The target is the copper chaperone PCu(A)C from the Bacteroidota/Chlorobiota group, and the binder is a nanobody, each numbered sequentially along the chain shown.

Target sequence: MLRKLFDTIARRNLSLGGVAALLLAACGTPQNHQTEEANGGITITQMWGTPGLAGRVSAAYGTIANHGTEPDSLITITSTAAPSIEVHQMVEQEGMMRMRGMKWPVVIAPGDSLALAPGGTHLMLMDLPQSLKVGDSITLRLRFARAGERGVRLAIGDRYLH

Starting nanobody, the first parent sequence: QVQLQESGGGLVQAGGSLRLSCAASGSTFKNYEMDWDRQAPGKQRELVATIDIEGEAFYADSVKGRFTISRDNAKNTVYLQMNSLKPEDTAVYYCNATHDDGDFKQLKYWGQGTQVTVSS

Modelled complex:
């Protein structure tokens, strides 16, 4: 008899604990968008790119954040829209600012982000086989050492004020 | 900063030609990639032609074989020769300049535009 009572009480207490955990999870939702759903703590937000003519280049911008507790590395970026995609950064050379390709992989420390912005680090879509126009949308595939592969949509547009 | 002024627009019959000019002032012109864009009423702006600092030219499919972009660094001027014009080419044409450092957004400078009207 006492053994059956303890089992019943223990199950009730576990159930109450489970309910509290569920309530915490329910608070976390919907307002917002989801940011990009985390697969391994990487989020990719605010991605957009510039128009470019066939045989030329386009630039892409956004933010890649590592919300995890371990470093992650961006190993490659691919798309059917460009045969080569590089991460470029601004460097000073001979008194002038120049762009240079970063070596793969690109490491993102825990709690850090890779800001891809005009005047700074950005993506360069090289040797476009077709022109990219305002209103186009392409897919990038980003492969991370820990988080794996992420597909993101890149809207082509003009985000400056004239 | 670079200041840009387009000229050479006007009214022309289909099959005709126009030459647009874009005069630049304020900075070292030879260090800028130069573009021509156009915007027709009710449409989004379209990138039409690009000429890089080495003088290599690139074109939208809609104008290949009909339009020629060129530059004269001594005169700080970029040109758009437009041949075999079609009514679909009717638009305001803008030149713009981007510094060779590859920062397309922060360094892009625009002119005020010139109207091209192609009648049938």
């Amino acid at each position: 008899m006492l053994r059956k009572l303890f089992d019943t009480i223990a199950r009730r207490n576990l159930s109450l604990g489970g309910v509290a955990a569920l309530l915490l999870a329910a608070c976390g939702t919907p307002q917002n968008h989801q940011t990009e759903e985390a697969n391994g703590g990487i989020t990719i937000t605010q991605m957009w790119g510039t128009p470019g003519l066939a045989g030329r280049v386009s630039a892409a911008y956004g933010t890649i954040a590592n919300h995890g507790t371990e470093p992650d590395s961006l190993i490659t970026i691919t798309s059917t829209a460009a045969p080569s995609i590089e991460v470029h950064q601004m460097v000073e050379q001979e008194g002038m600012m120049r762009m240079r390709g970063m070596k793969w992989p690109v490491v993102i420390a825990p709690g850090d982000s890779l800001a891809l912005a005009p005047g700074g680090t950005h993506l360069m879509l090289m040797d476009l086989p077709q022109s990219l126009k305002v209103g186009d949308s392409i897919t990038l595939r980003l492969r991370f050492a820990r988080a794996g592969e992420r597909g993101v949509r890149l809207a082509i547009g003009d985000r400056y004020l004239h | 900063q670079v200041q840009l002024q387009e000229s050479g627009g006007g009214l022309v019959q289909a099959g005709g030609s126009l030459r647009l000019s874009c005069a630049a002032s304020g900075s070292t012109f030879k260090n800028y990639e130069m573009d021509w864009d156009r915007q027709a009423p009710g449409k989004q702006r379209e990138l039409v032609a690009t000429i890089d600092i080495e003088g290599e030219a690139f074109y939208a499919d809609s104008v290949k074989g009909r339009f020629t972009i060129s530059r004269d660094n001594a005169k700080n001027t970029v040109y758009l020769q437009m041949n075999s014009l079609k009514p679909e080419d009717t638009a305001v044409y803008y030149c713009n300049a981007t510094h060779d450092d590859g920062d397309f957004k922060q360094l892009k400078y625009w002119g005020q535009g010139t109207q091209v009207t192609v009648s049938s």

Every structure and outcome described here is computed, with the effects judged from predicted models of the binding interface, and none has been measured.

**Mutant 1: F to D at position 104**

Seemingly, the F104D mutant's predicted affinity for the target is far higher than that of the parent sequence. Position 104 lies in CDR3, where the parent's F104 only grazes the target's Y61. D104 hydrogen-bonds to Y61 and to the backbone of the target's G119, and rests against M99, P118 and H122. A small acid probably suits this partly polar patch better than an aromatic ring. The binder also shifts, and its D101 gains a salt bridge with the target's R56, so D104 may not account for the whole gain. The mutant becomes the parent sequence.

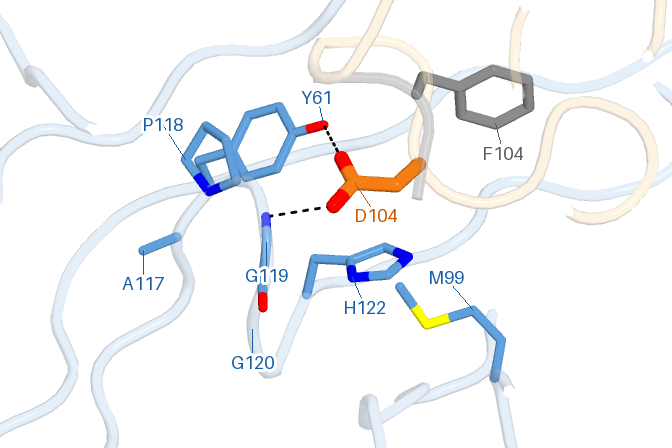
F to D at position 104, with the old side chain in gray, the new one in orange and target residues, including Y61, G119 and H122, in blue. Only one of the repeated predictions is pictured each time, with dashes for its possible hydrogen bonds; some don't hold up in repeat predictions, and the text doesn't count them.

**Mutant 2: T to M at position 50, G to Q at 102, D to T at 103 and Q to F at 106**

Once these four substitutions are in the sequence, predicted affinity is lower. Position 50 is in CDR2 and the others are in CDR3. M50 does pack against the target's L53 and R56, which T50 hardly meets, and F106 exchanges contacts with W48, Y61 and P118 for P118 and G119. T103, however, loses the hydrogen bonds that D103 makes to the target's H88 and H122, and D101 loses its salt bridge with R56. The lost polar contacts may outweigh the added packing, but the four substitutions cannot be separated. The parent sequence stays.

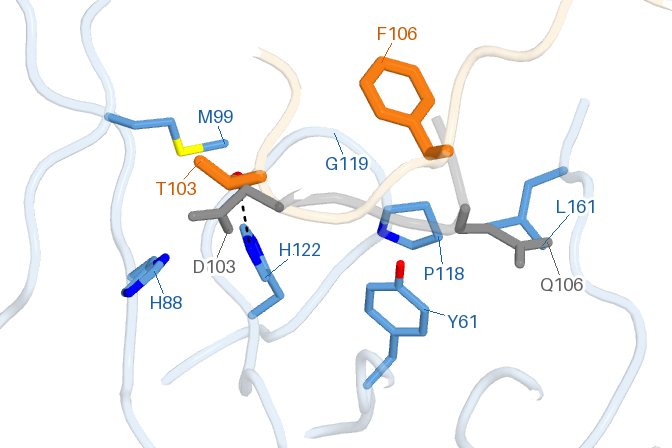
Q to F at position 106 and D to T at position 103, with target residues including Y61, H88, P118 and H122.

**Mutant 3: D to F at position 103**

On the matter of D to F at position 103, predicted binding suffers badly. In the parent sequence this CDR3 aspartate hydrogen-bonds to the target's H88 and H122 and lies against H88, M99 and M124. With F103 the model finds no placement it can trust, so the new contacts cannot be read. A plausible reason is that phenylalanine's nonpolar side chain cannot replace the aspartate's hydrogen bonds. The parent sequence is kept.

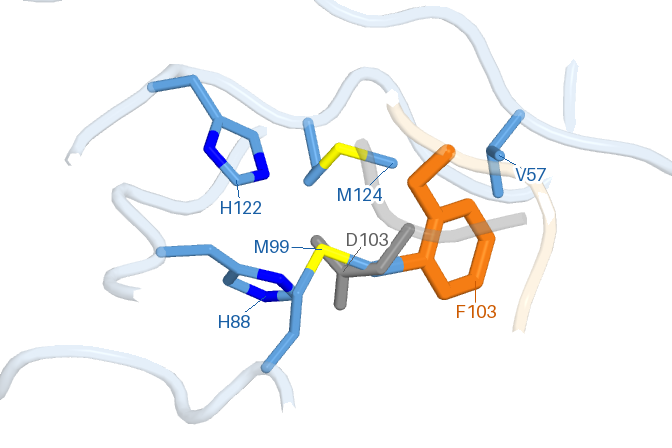
D to F at position 103, with target residues including H88, M99, H122 and M124.

**Mutant 4: D to E at position 101**

Seemingly, the D101E mutant's predicted affinity for the target is far lower than that of the parent sequence. D101, in CDR3, forms a salt bridge with the target's R56, and its backbone hydrogen-bonds to the same residue. Glutamate carries the same charge on a longer side chain, yet the model no longer places the binder reliably. Since charge is conserved, the extra length is the likelier problem, though no dependable contacts remain to show how it does harm. The substitution is not carried forward.

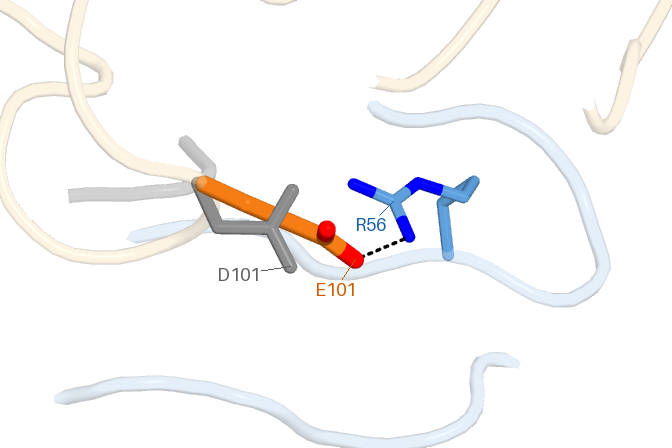
D to E at position 101, with the target's R56.

**Mutant 5: Y to V at position 59**

Once V replaces Y at position 59, predicted affinity is about the same. This CDR2 residue sits at the edge of the interface, and both the tyrosine and the smaller valine make only slight contact with the target's L53. A side chain that does so little can probably be trimmed at little cost. Elsewhere, the binder's D100 gains a salt bridge with the target's R98, without a visible benefit to the ranking. The parent sequence stays.

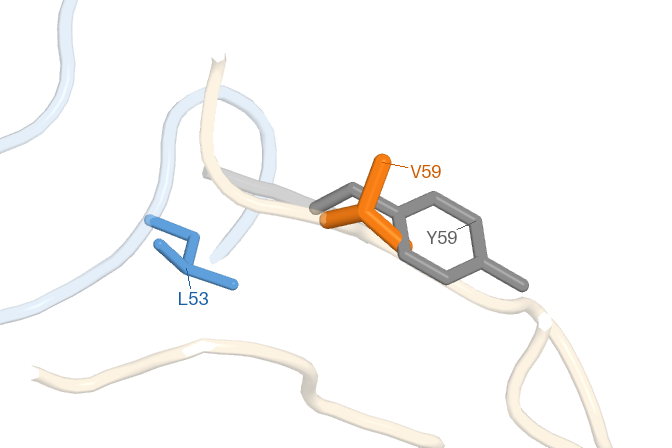
Y to V at position 59, with the target's L53.

**Mutant 6: E to T at position 33, F to E at 58, Q to F at 106 and L to D at 107**

On the matter of these four substitutions together, predicted binding suffers badly. In the parent sequence, E33 in CDR1 forms a salt bridge with the target's R56; F58 in CDR2 packs against L53, G55 and R56; and, in CDR3, Q106 touches W48, Y61 and P118 while L107 covers G119. The mutant has no reliable modelled placement, so none of the replacements can be assigned contacts. It removes one acid and two hydrophobic side chains at once, and the share of each in the loss is unknown. The parent sequence is retained.

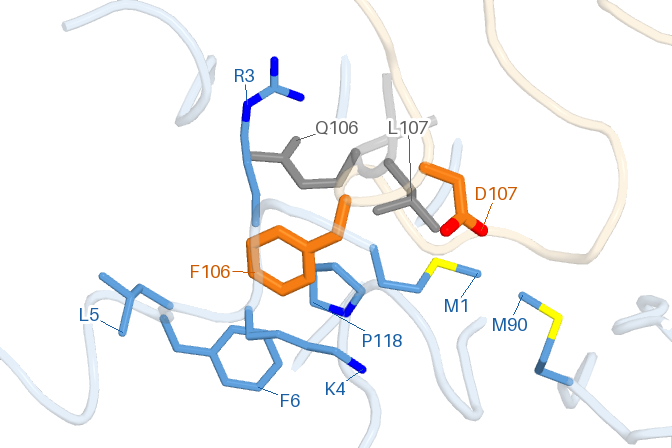
Q to F at position 106 and L to D at position 107, laid onto the earlier design's pose, with target residues including M1, F6, M90 and P118.

**Mutant 7: D to Y at position 103**

Seemingly, the D103Y mutant's predicted affinity for the target is far lower than that of the parent sequence. Here the contacts can be read. Y103 keeps the packing against the target's M99 and M124 and adds M126, but the hydrogen bonds to H88 and H122 are gone, and the neighboring D104 no longer packs on M99. More contact with methionines apparently does not make up for the lost polar contacts. The parent sequence stays.

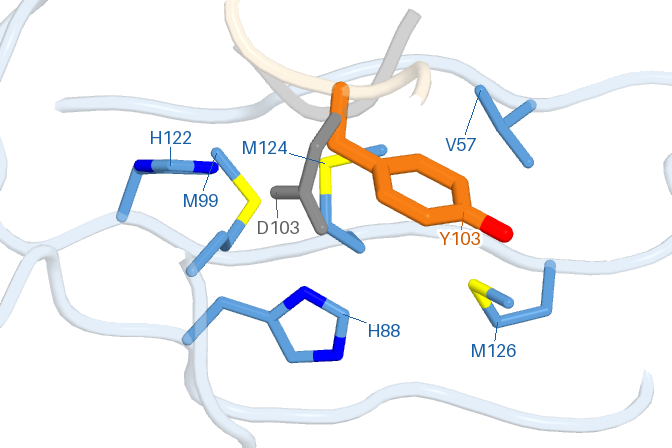
D to Y at position 103, with target residues including H88, M99, H122, M124 and M126.

**Mutant 8: F to I at position 29, G to Y at 102, K to P at 105 and Q to G at 106**

Once these four substitutions are in the sequence, predicted affinity is far higher. Position 29, in CDR1, has no steady target contact before or after. The rest are in CDR3. Y102 packs on the target's M90, where G102 offers no side chain; P105 keeps contact with T50 and A59 and gains M124; and G106 retains its backbone hydrogen bond to Y61 while adding one with the backbone of L161. D101 exchanges its salt bridge with R56 for one with R98 and pairs with the backbone of M99. The new hydrophobic contacts may help, but no single substitution can claim the gain. This mutant becomes the parent sequence.

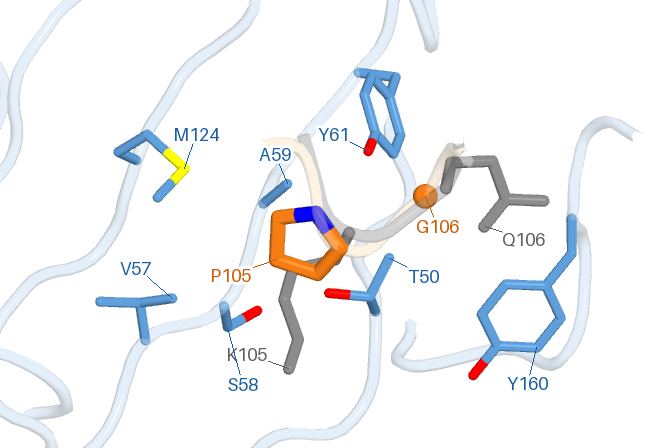
K to P at position 105 and Q to G at position 106, with target residues including T50, A59, Y61 and M124.

**Mutant 9: D to N at position 101, Y to M at 102, P to K at 105 and L to Y at 107**

On the matter of these four CDR3 substitutions, predicted binding suffers badly. N101 keeps the backbone pairing with the target's M99 but loses the salt bridge with R98. M102 still packs on M90 and adds M99 and G119; K105 keeps T50 but loses A59 and M124; Y107 moves from L161 to P118 and G119. D103 even gains hydrogen bonds to H88 and H122. Loss of the acid's charge at 101 may contribute, but the contacts do not fully explain so large a drop. The parent sequence stays.

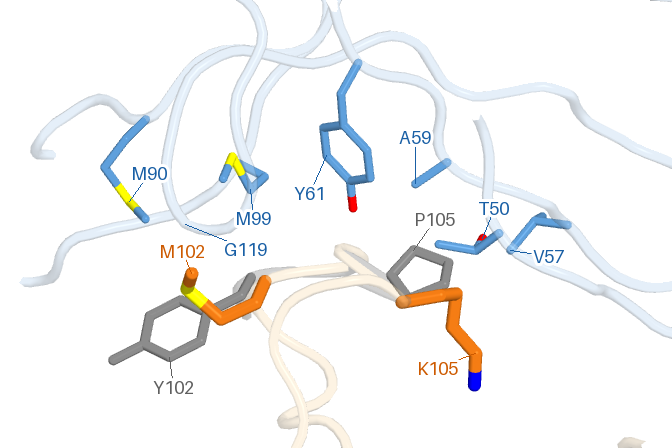
P to K at position 105 and Y to M at position 102, with target residues including T50, A59, M90 and M99.

**Mutant 10: Y to F at position 102**

Seemingly, the Y102F mutant's predicted affinity for the target is about the same as that of the parent sequence. The substitution removes only the tyrosine's hydroxyl group, and F102 packs on the target's M90 just as Y102 does. The hydroxyl probably contributes little here. The parent sequence is kept.

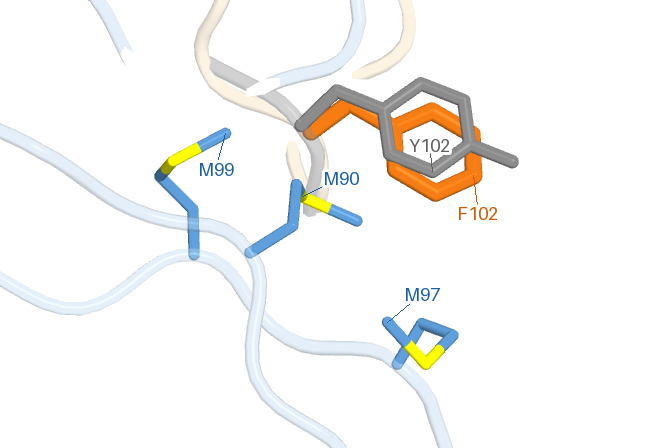
Y to F at position 102, with the target's M90, M97 and M99.

**Mutant 11: Y to L at position 102**

Once L replaces Y at position 102, predicted affinity is about the same. Leucine has no aromatic ring, yet it too packs on the target's M90. The site seems to ask for a hydrophobic side chain rather than specifically an aromatic one. The parent sequence stays.

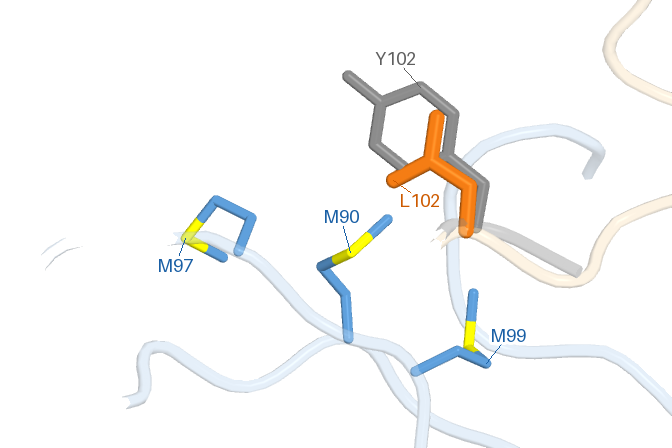
Y to L at position 102, with the target's M90, M97 and M99.

**Mutant 12: D to E at position 52**

On the matter of D to E at position 52, predicted binding is essentially unaffected. D52, in CDR2, hardly reaches the target's R56, whereas the longer E52 packs against it and forms a salt bridge. The parent's E33 already pairs with this arginine, so a second acid may add little. The substitution is not carried forward.

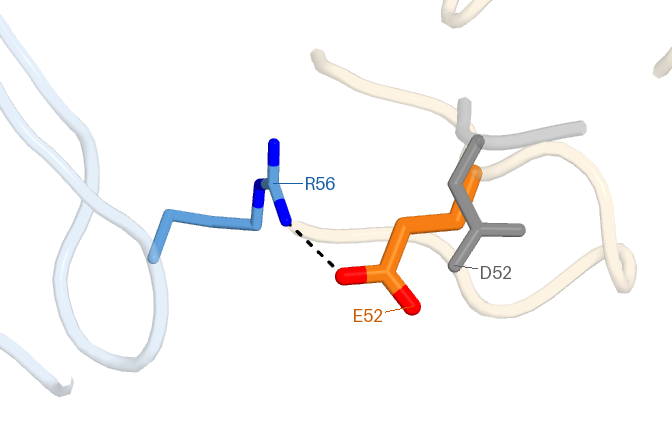
D to E at position 52, with the target's R56.

**Mutant 13: E to Y at position 33**

Seemingly, the E33Y mutant's predicted affinity for the target is about the same as that of the parent sequence. In CDR1, E33 makes a salt bridge with the target's R56; Y33 gives up that charge pairing but packs against the same arginine. Aromatic packing is apparently a fair exchange for the salt bridge. The parent sequence stays.

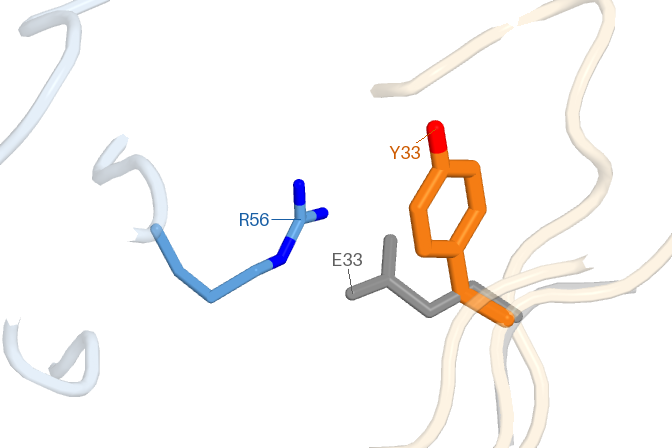
E to Y at position 33, with the target's R56.

**Mutant 14: K to R at position 108**

Once R replaces K at position 108, predicted affinity is higher. K108, at the end of CDR3, packs on the target's Y160 and pairs with the backbone of L161. R108 packs on R159 instead, an arginine of like charge, which should not in itself be favorable. Around it, however, the binder's D35 and D37 gain salt bridges with R159, and R45 packs on Y160, while D101 loses its salt bridge with R98. The gain more likely comes from these new acid partners than from R108's own contact. The mutant becomes the parent sequence.

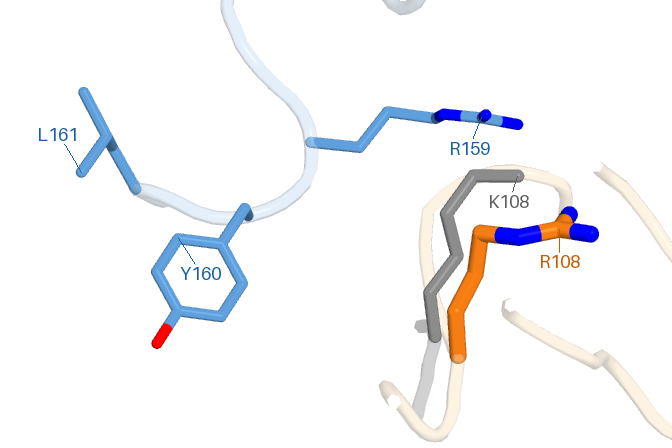
K to R at position 108, with the target's R159, Y160 and L161.

**Mutant 15: F to E at position 58**

On the matter of F to E at position 58, predicted binding is about unchanged. Both the CDR2 phenylalanine and its acidic replacement pack on the target's L53 and R56. With E58, the binder's T50 also packs on those two residues, and the backbone of E56 hydrogen-bonds to R56. A site that borders both a leucine and an arginine can plausibly accept either kind of side chain. The parent sequence stays.

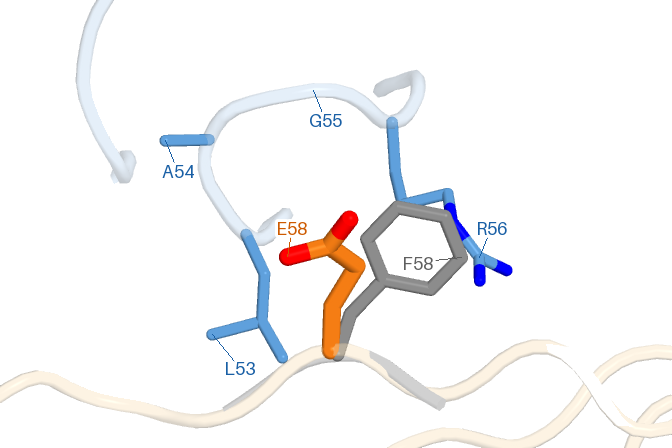
F to E at position 58, with the target's L53, A54, G55 and R56.

**The final design**

The overall best is the K108R mutant, which also carries F104D, F29I, G102Y, K105P and Q106G. Its predicted affinity is far higher than that of the starting nanobody.

Final nanobody: QVQLQESGGGLVQAGGSLRLSCAASGSTIKNYEMDWDRQAPGKQRELVATIDIEGEAFYADSVKGRFTISRDNAKNTVYLQMNSLKPEDTAVYYCNATHDDYDDPGLRYWGQGTQVTVSS

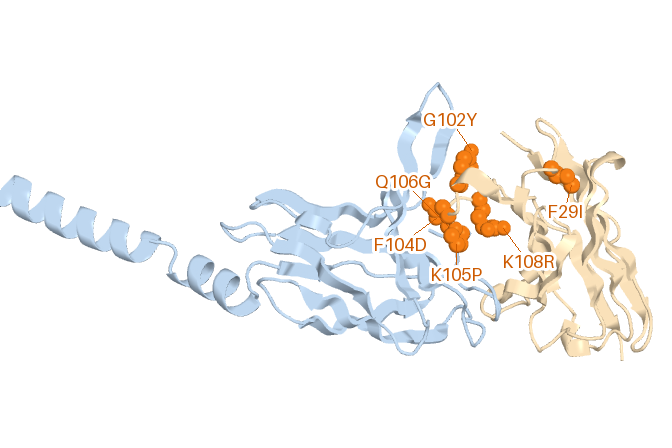
The whole final complex, with the target in pale blue, the binder in pale orange and the side chains that differ from the start as orange spheres.

**What this target wants from a binder**

The predictions favor a CDR3 that places small acids among the target's polar groups and hydrophobic side chains beside its methionines. Position 103 is the clearest case: aspartate reaches H88 and H122, and both aromatic replacements, tested alone, are strongly disfavored. Aspartate at 104 is favored over phenylalanine, with Y61 and G119 as its partners. At 101, aspartate is best kept. Lengthening it to glutamate is costly, and asparagine appears only in a failing combination. Its salt bridges seem less essential, since they change or vanish as the design improves.

Position 102 needs a hydrophobic side chain against M90, and tyrosine, phenylalanine and leucine serve about equally. Proline at 105 and glycine at 106 belong to a successful combination, but neither is proven alone. Phenylalanine at 106 and aspartate or tyrosine at 107 occur only in losing groups, so they are doubtful rather than excluded.

Arginine at 108 is favored over lysine, probably because the binder's acids at 35 and 37 then engage R159. Around L53 and R56 the demands are looser: positions 33, 52, 58 and 59 each tolerate a single substitution with little predicted change, so extra contacts with R56 are not a dependable route to improvement. What to avoid, above all, is giving up the polar contacts of D103 for bulk, or assuming that a longer acid can stand in for D101.